The target is a 4'-phosphopantetheinyl transferase superfamily protein from Flavobacterium sp.

Target sequence: MIGNDVVDLALAARESTISRKGFLDKLFILEEQLFIKTSEDKTLTIWTMWSQKEAVYKILRQKGATRGFYPKKIECISIEKVRYQNEVYYTKTIKEGTCLHTLAVTKKADFKNCISLPCSAPLIYNREIPFFNDNGKLAPATKSHHGELEFIFFLKNLSNFQPAF

Starting minibinder: NLTPAEQMKEDVKDFFRNNGMDEAADKFKAYAEEHDDEEDLLVAFLDLAEEAEADFSDVMDALKYVLQ

Backbone model:
């Protein structure tokens, strides 16, 4: 399973807005807020953890989770790990200039099998879940955009993955 | 009689329930541009999203737009 999220930091909220306690209390549990408070770059940490939650949510949807808004149930335990209902998901975040991109996978070893697609790549949607036809083999996909930034990835099938259609 | 703030909140909630995320974000942003209390309004936006059981990914994308 795969998810992603992109943030255009040039368009993103100013630090004073997103670092205020009322706003943080809606998105982050106290442990996450402590991590933010002690970080070297609070704004970047907030957006990184925001992206971790959104990227992992896309995996949860692929696994059959009901749509909804529950950011505090998707817990960032580090900048590379997210917990939901006793399961751990793995994330990698890369910042290049003003582009912040987070990739999430179910298994740490899956990172090497995340393949980038061009923005024109045709995706197949089944019940709002994107898939990519990789030479006749249907693979889970993920797409995120913000401003002019857009990223599409698929998880290359290494074994007997068979999406439910 | 609803105040303008109450009417905005009801409109946003209705948009969330009907998958009108862009309309919800536009309605909220227009109201927030006319008022100083942005943090309380953002908290209300998130509360409305939770009440409406809006899609997490859609809410977060809309919030990115609202915060610009």
């Amino acid at each position: 399973m795969i998810g992603n999220d992109v943030v255009d930091l040039a368009l993103a909220a100013r630090e004073s807005t997103i670092s205020r306690k009322g706003f943080l209390d809606k998105l982050f549990i106290l442990e996450e807020q402590l991590f933010i408070k002690t970080s070297e770059d609070k704004t970047l940490t907030i957006w990184t953890m925001w992206s971790q939650k959104e990227a992992v949510y896309k995996i949860l949807r692929q696994k059959g989770a009901t749509r909804g808004f529950y950011p505090k149930k998707i817990e960032c335990i580090s900048i590379e790990k997210v917990r939901y209902q006793n399961e751990v998901y793995y994330t990698k975040t890369i910042k290049e200039g003003t582009c912040l991109h987070t990739l999430a996978v179910t298994k740490k070893a899956d990172f090497k099998n995340c393949i980038s697609l061009p923005c024109s790549a045709p995706l197949i949607y089944n019940r709002e879940i994107p898939f990519f036809n990789d030479n006749g083999k249907l693979a889970p996909a993920t797409k995120s955009h913000h401003g002019e930034l857009e990223f599409i990835f698929f998880l290359k099938n290494l074994s007997n993955f068979q999406p439910a259609f | 009689n609803l105040t303008p703030a109450e009417q905005m909140k009801e409109d946003v909630k209705d948009f969330f329930r009907n998958n009108g995320m862009d309309e919800a974000a536009d309605k909220f942003k227009a109201y927030a541009e006319e008022h100083d209390d942005e943090e309380d309004l953002l908290v209300a936006f998130l509360d409305l999203a939770e009440e409406a059981e809006a899609d997490f990914s859609d809410v977060m994308d809309a919030l990115k737009y609202v915060l610009q």

All structures and binding effects here are computed rather than measured, and may be mistaken.

Q: What happens when the binder's Leu67, late in helix 4, becomes Tyr?

A: Predicted binding is about the same. Leucine rests against the target's Ala13 and Trp50. Tyrosine keeps Ala13, trades Trp50 for Thr17 and forms a backbone hydrogen bond with Arg14. These changes seem to balance, and the starting sequence remains the working design.

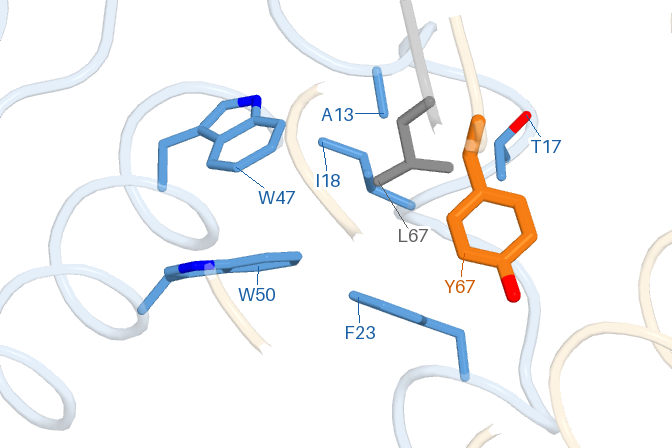
Leu67 to Tyr near the target's Ala13, Thr17 and Trp50, with the old side chain gray, the new one orange and target residues blue. Each close-up shows one of several predicted models, with close polar atoms joined by dashes; the discussion ignores those that don't recur across predictions.

Q: What about Leu67 to Arg?

A: The swap is predicted to be tolerated, without a gain. Arginine leaves the target's Ala13 and Trp50 to lie along its Arg14. Packing by the long side chain may offset the cost of bringing positive charges together. Leu67 stays.

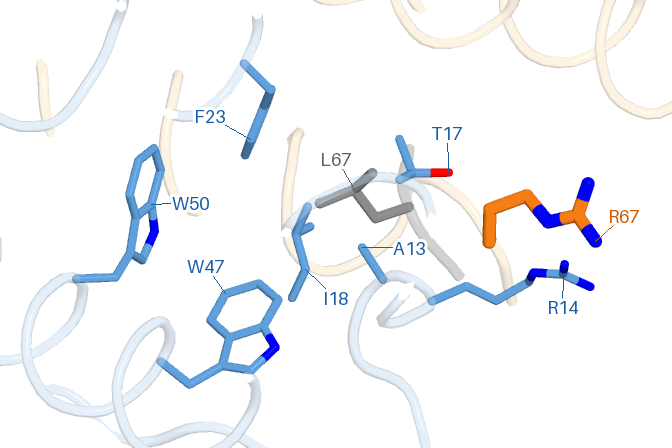
Leu67 to Arg, with the target's Ala13, Arg14 and Trp50.

Q: How does Lys64 to Ala, also in helix 4, affect the complex?

A: It is predicted to destabilize it. Lysine forms salt bridges with the target's Asp5 and Glu54, hydrogen bonds to the backbone of Val6, and packs against Trp47, Trp50 and His146. Alanine only grazes Trp50 and His146. This acidic, aromatic site appears to suit a long carbon chain with a positive tip, so Lys64 is kept.

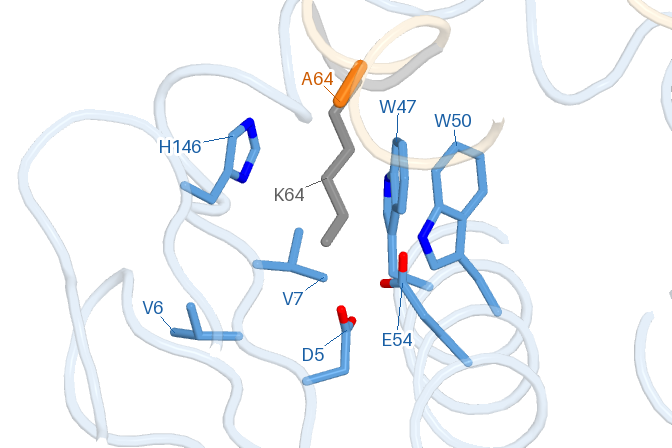
Lys64 to Ala among the target's Asp5, Val6, Trp47, Trp50, Glu54 and His146.

Q: What does Asp55 to Glu do in the loop before helix 4?

A: This design is a poorer predicted binder. Both acids hydrogen bond to and pack against the target's Tyr57, and glutamate also reaches its Arg67. The binder's Ala49 loses touch with the target's Phe69, but that happens in neutral designs too. The contacts leave the decline unexplained, and Asp55 stays.

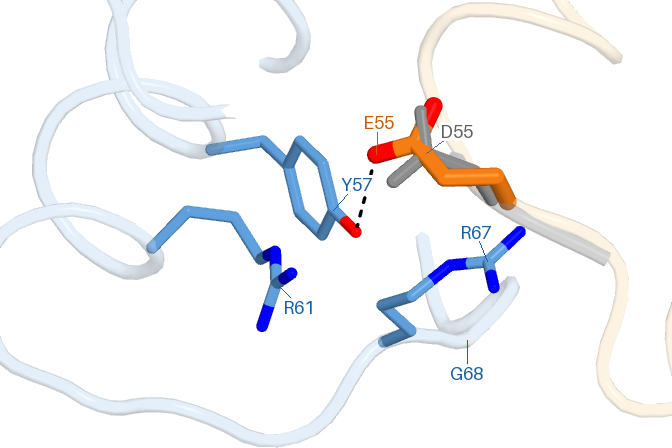
Asp55 to Glu beside the target's Tyr57 and Arg67.

Q: How does the binder fare with Met21 to Tyr, in the loop after helix 1?

A: It is predicted to bind better. Methionine has no consistent contact with the target, while tyrosine just brushes the target's Arg67. Elsewhere, the binder's Gln68 gains a hydrogen bond to the target's His146. An aromatic ring can pair well with arginine, though so light a touch is an uncertain explanation. Tyr21 enters the working design.

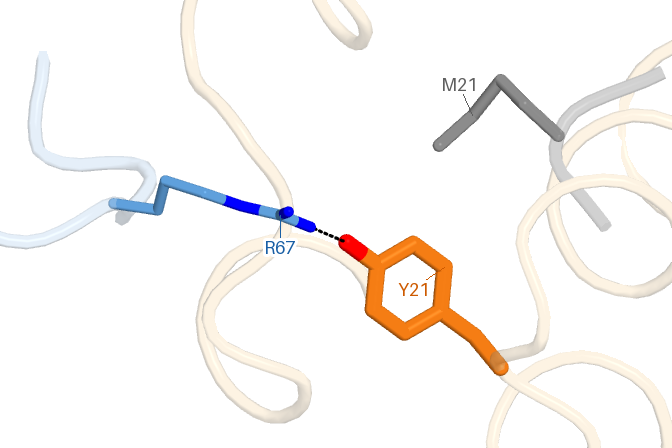
Met21 to Tyr near the target's Arg67, with the old binder overlaid on the new pose.

Q: What follows from Glu53 to Asp, in the loop after helix 3?

A: Predicted binding hardly moves. Either acid only skims the target's Arg67, Gly68 and Phe69, so shortening the side chain probably has little to disturb. Glu53 remains.

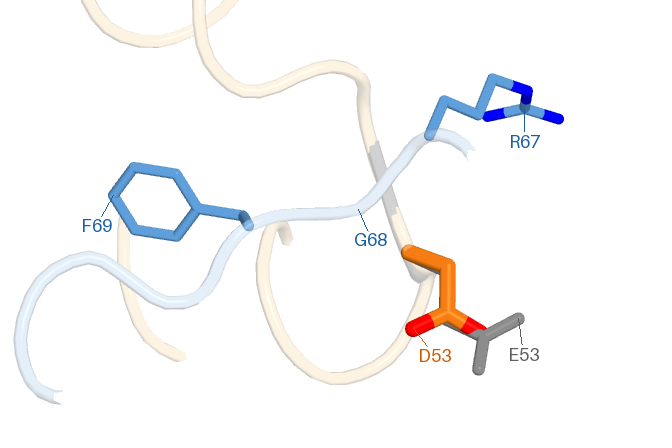
Glu53 to Asp alongside the target's Arg67, Gly68 and Phe69.

Q: And Asp37 to Ser, in the loop leading into helix 3?

A: This is predicted to be neutral. Aspartate makes only glancing contact with the target's Arg20, and serine has no lasting contact at all. The opposite charges seem to contribute little here. The working design is unchanged.

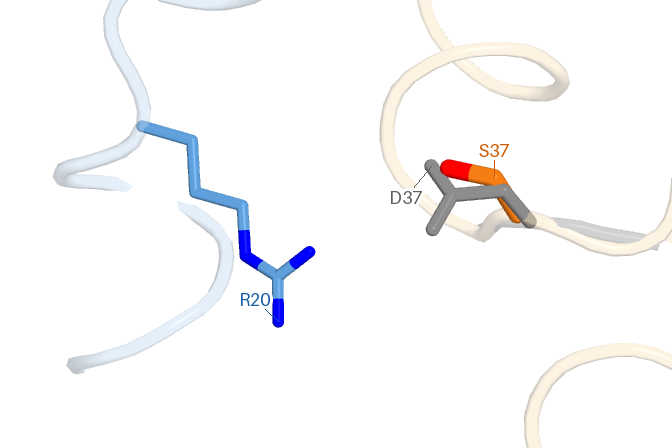
Asp37 to Ser near the target's Arg20.

Q: What is the effect of Glu50 to Met in helix 3?

A: The complex is predicted to be about as stable as before. Glutamate scarcely meets the target's Phe69, whereas hydrophobic methionine packs against both Phe69 and Pro71. Among other shifts, however, the binder's Lys64 loses its salt bridge to the target's Glu54 and its packing on Trp50. Gains and losses may cancel, and Glu50 stays.

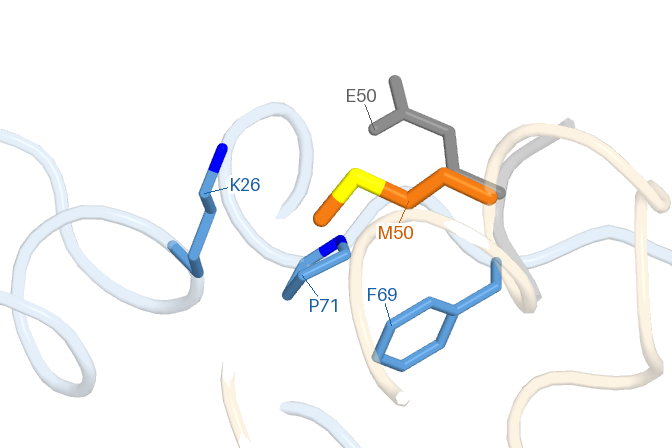
Glu50 to Met, with the target's Lys26, Phe69 and Pro71.

Q: Back in the loop after helix 3, what does Glu53 to Tyr do?

A: It is predicted to be tolerated and is not adopted. The ring brushes the target's Arg67 and Gly68 but drops glutamate's faint contact with Phe69. The hydrogen bond from the binder's Gln68 to the target's His146 also goes. With Glu, Asp and Tyr faring alike, position 53 looks permissive.

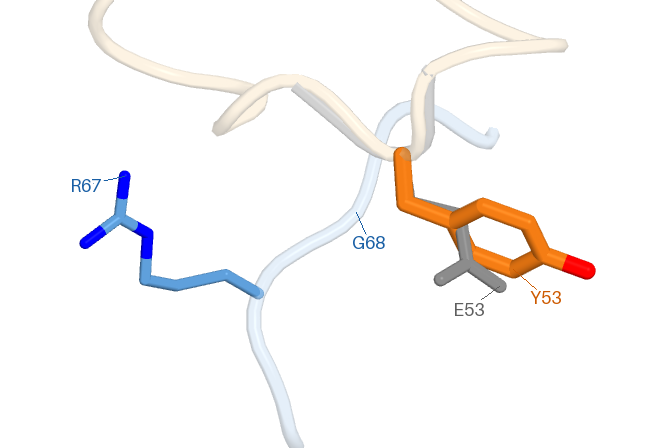
Glu53 to Tyr beside the target's Arg67 and Gly68.

Q: How does Tyr21 to Leu compare with the working design?

A: The design is predicted to bind worse. Leucine loses the light touch on the target's Arg67, the binder's Leu46 parts from the target's Leu27, and Gln68 loses its bond to His146. Since methionine also trails tyrosine, hydrophobicity alone seems insufficient, and the ring or its hydroxyl may matter. Tyr21 is retained.

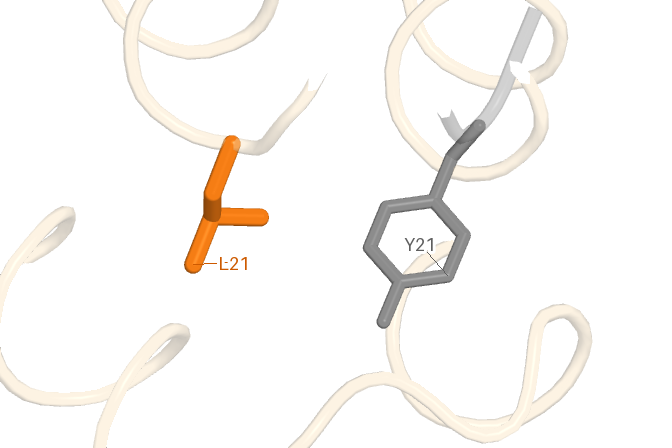
Tyr21 to Leu, with the old binder overlaid on the new pose and no target residue close enough to draw.

Q: What comes of Val66 to Ile in helix 4?

A: The swap is predicted to be advantageous. Neither residue makes steady contact with the target, so the interface offers no explanation. The extra carbon might improve packing within the binder itself. Ile66 joins Tyr21 in the working design.

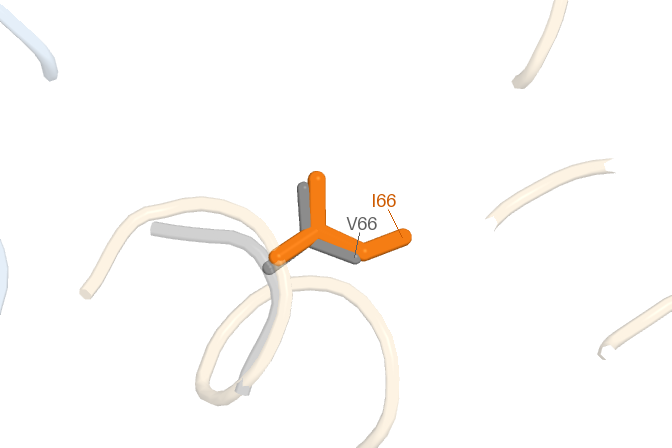
Val66 to Ile, with no target residue close enough to draw.

Q: What about Ser57 to Gly, near the start of helix 4?

A: Predicted binding holds level. Serine packs against the target's Tyr57, while glycine only grazes Tyr57 and Glu54. The binder's Met60 picks up packing on that glutamate, perhaps compensating. Ser57 stays.

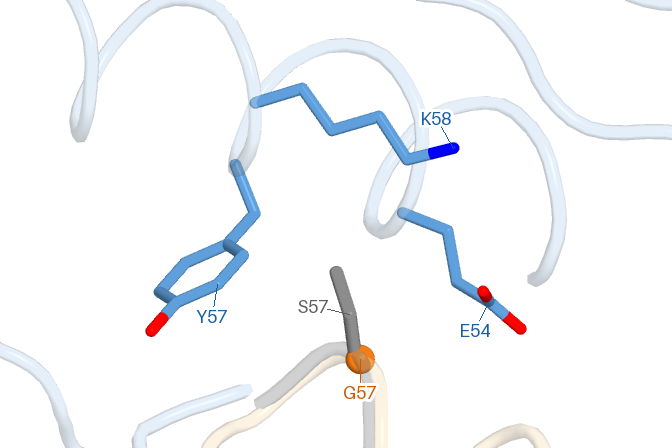
Ser57 to Gly near the target's Glu54, Tyr57 and Lys58.

Q: How does Leu67 to Ser turn out?

A: It is predicted to be damaging. In the working design, leucine now lies against the target's Thr17 and Phe23, and serine keeps only Thr17. New contacts from the binder's Tyr65 to the target's His146 and Gly147 apparently fail to compensate. Because Tyr and Arg are tolerated in the starting design, this position probably needs bulk more than a particular chemistry. Leu67 is kept.

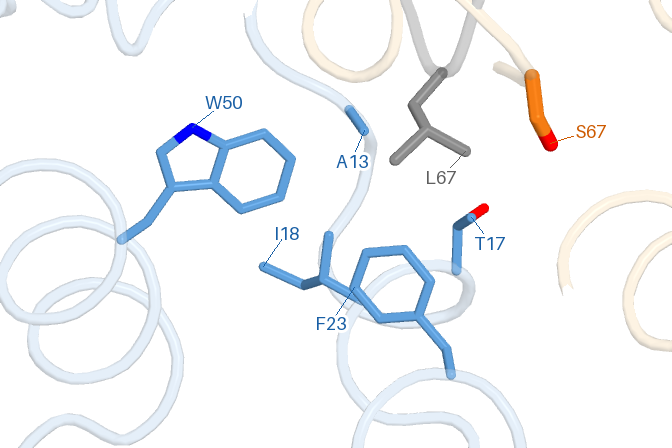
Leu67 to Ser, with the target's Thr17 and Phe23.

Q: What happens with Phe56 to Leu, at the start of helix 4?

A: The result is a better predicted binder. Leucine preserves packing on the target's Tyr57, Phe69, Tyr70 and Pro71, and the backbone hydrogen bond to Gly68. It gives up phenylalanine's contacts with Lys53, Glu54 and Ile74, while the binder's Ser57 gains a hydrogen bond to Glu54. A smaller hydrophobic group may fit more comfortably, without crowding those charged residues. Leu56 is carried forward.

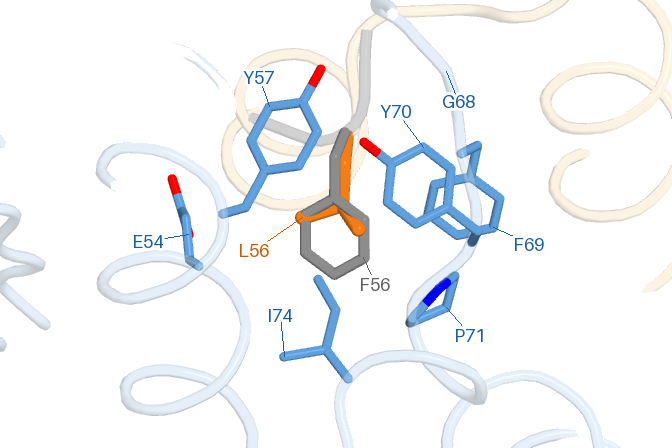
Phe56 to Leu among the target's Tyr57, Gly68, Phe69, Tyr70 and Pro71.

Q: What does Asp47 to Ser do in helix 3?

A: It is predicted to make little difference. The salt bridge to the target's Lys26 becomes a hydrogen bond, and the binder's Glu50 takes over pairing with that lysine. This nearby acid may cushion the loss of charge. Asp47 remains.

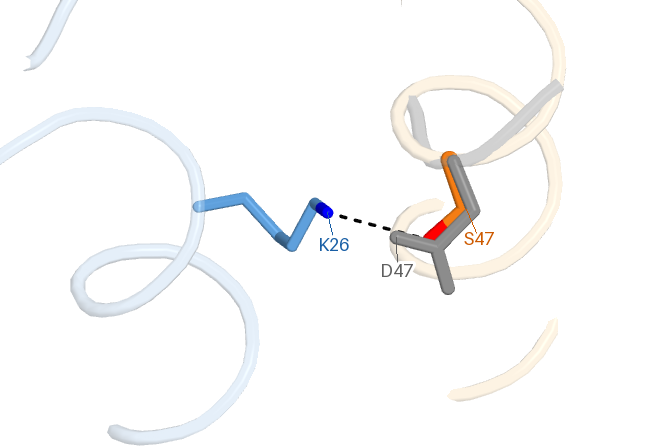
Asp47 to Ser facing the target's Lys26.

Q: And Asp47 to Glu?

A: Predicted binding is again essentially unchanged. Glutamate keeps the salt bridge to the target's Lys26 and adds packing against it. The flexible lysine seems to accommodate either length of acid, and the swap is not taken up.

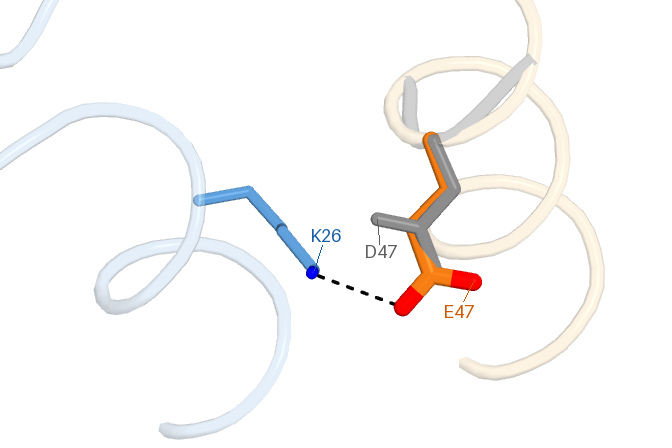
Asp47 to Glu facing the target's Lys26.

Q: How does Met60 to Leu, in the middle of helix 4, fare?

A: It is predicted to be tolerated, with no advantage. Methionine packs against the target's Trp50, and leucine does so while also touching Glu54 and Phe69. Either hydrophobic side chain seems to cover the tryptophan adequately, so Met60 stays.

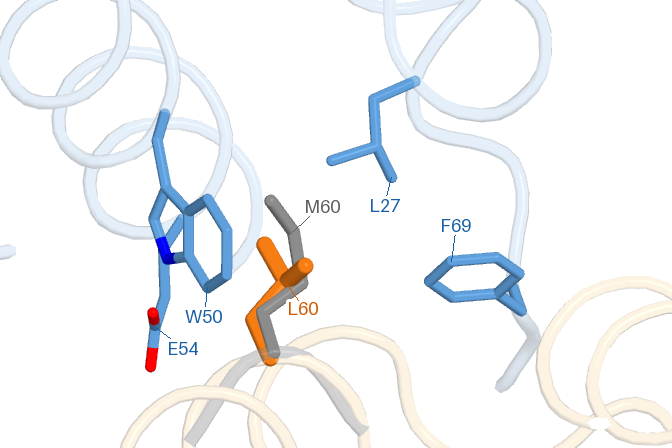
Met60 to Leu, with the target's Trp50, Glu54 and Phe69.

The best design combines Met21 to Tyr, Val66 to Ile and Phe56 to Leu. It is predicted to bind far better than the starting design, with a confidently modelled interface.

Final sequence: NLTPAEQMKEDVKDFFRNNGYDEAADKFKAYAEEHDDEEDLLVAFLDLAEEAEADLSDVMDALKYILQ

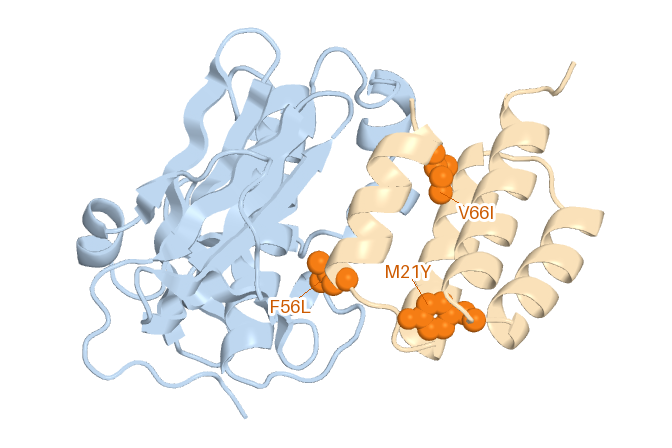
The final complex, with the target pale blue, the binder pale orange and side chains that differ from the start as orange spheres.

For this target, the predictions favor a hydrophobic face on helices 3 and 4, supported by well-placed charges. Binder position 56 prefers Leu to Phe against the target's Tyr57, Phe69, Tyr70 and Pro71, and position 60 takes Met or Leu against Trp50. The binder's Leu42, Leu46, Val59 and Leu63, never varied here, add packing across the target's Phe23, Trp50 and Phe69.

The models favor Lys at binder position 64 to meet the target's Asp5 and Glu54, and an acid or serine at 47 to meet Lys26. They also prefer Asp at 55, a sizeable side chain at 67, Tyr at 21 and Ile at 66, though the last two have little or no target contact. Positions 37, 50, 53 and 57 tolerate the swaps tried. The changes to avoid, by these predictions, are Ala at 64, Ser at 67, Glu at 55 and replacing Tyr21 with Leu.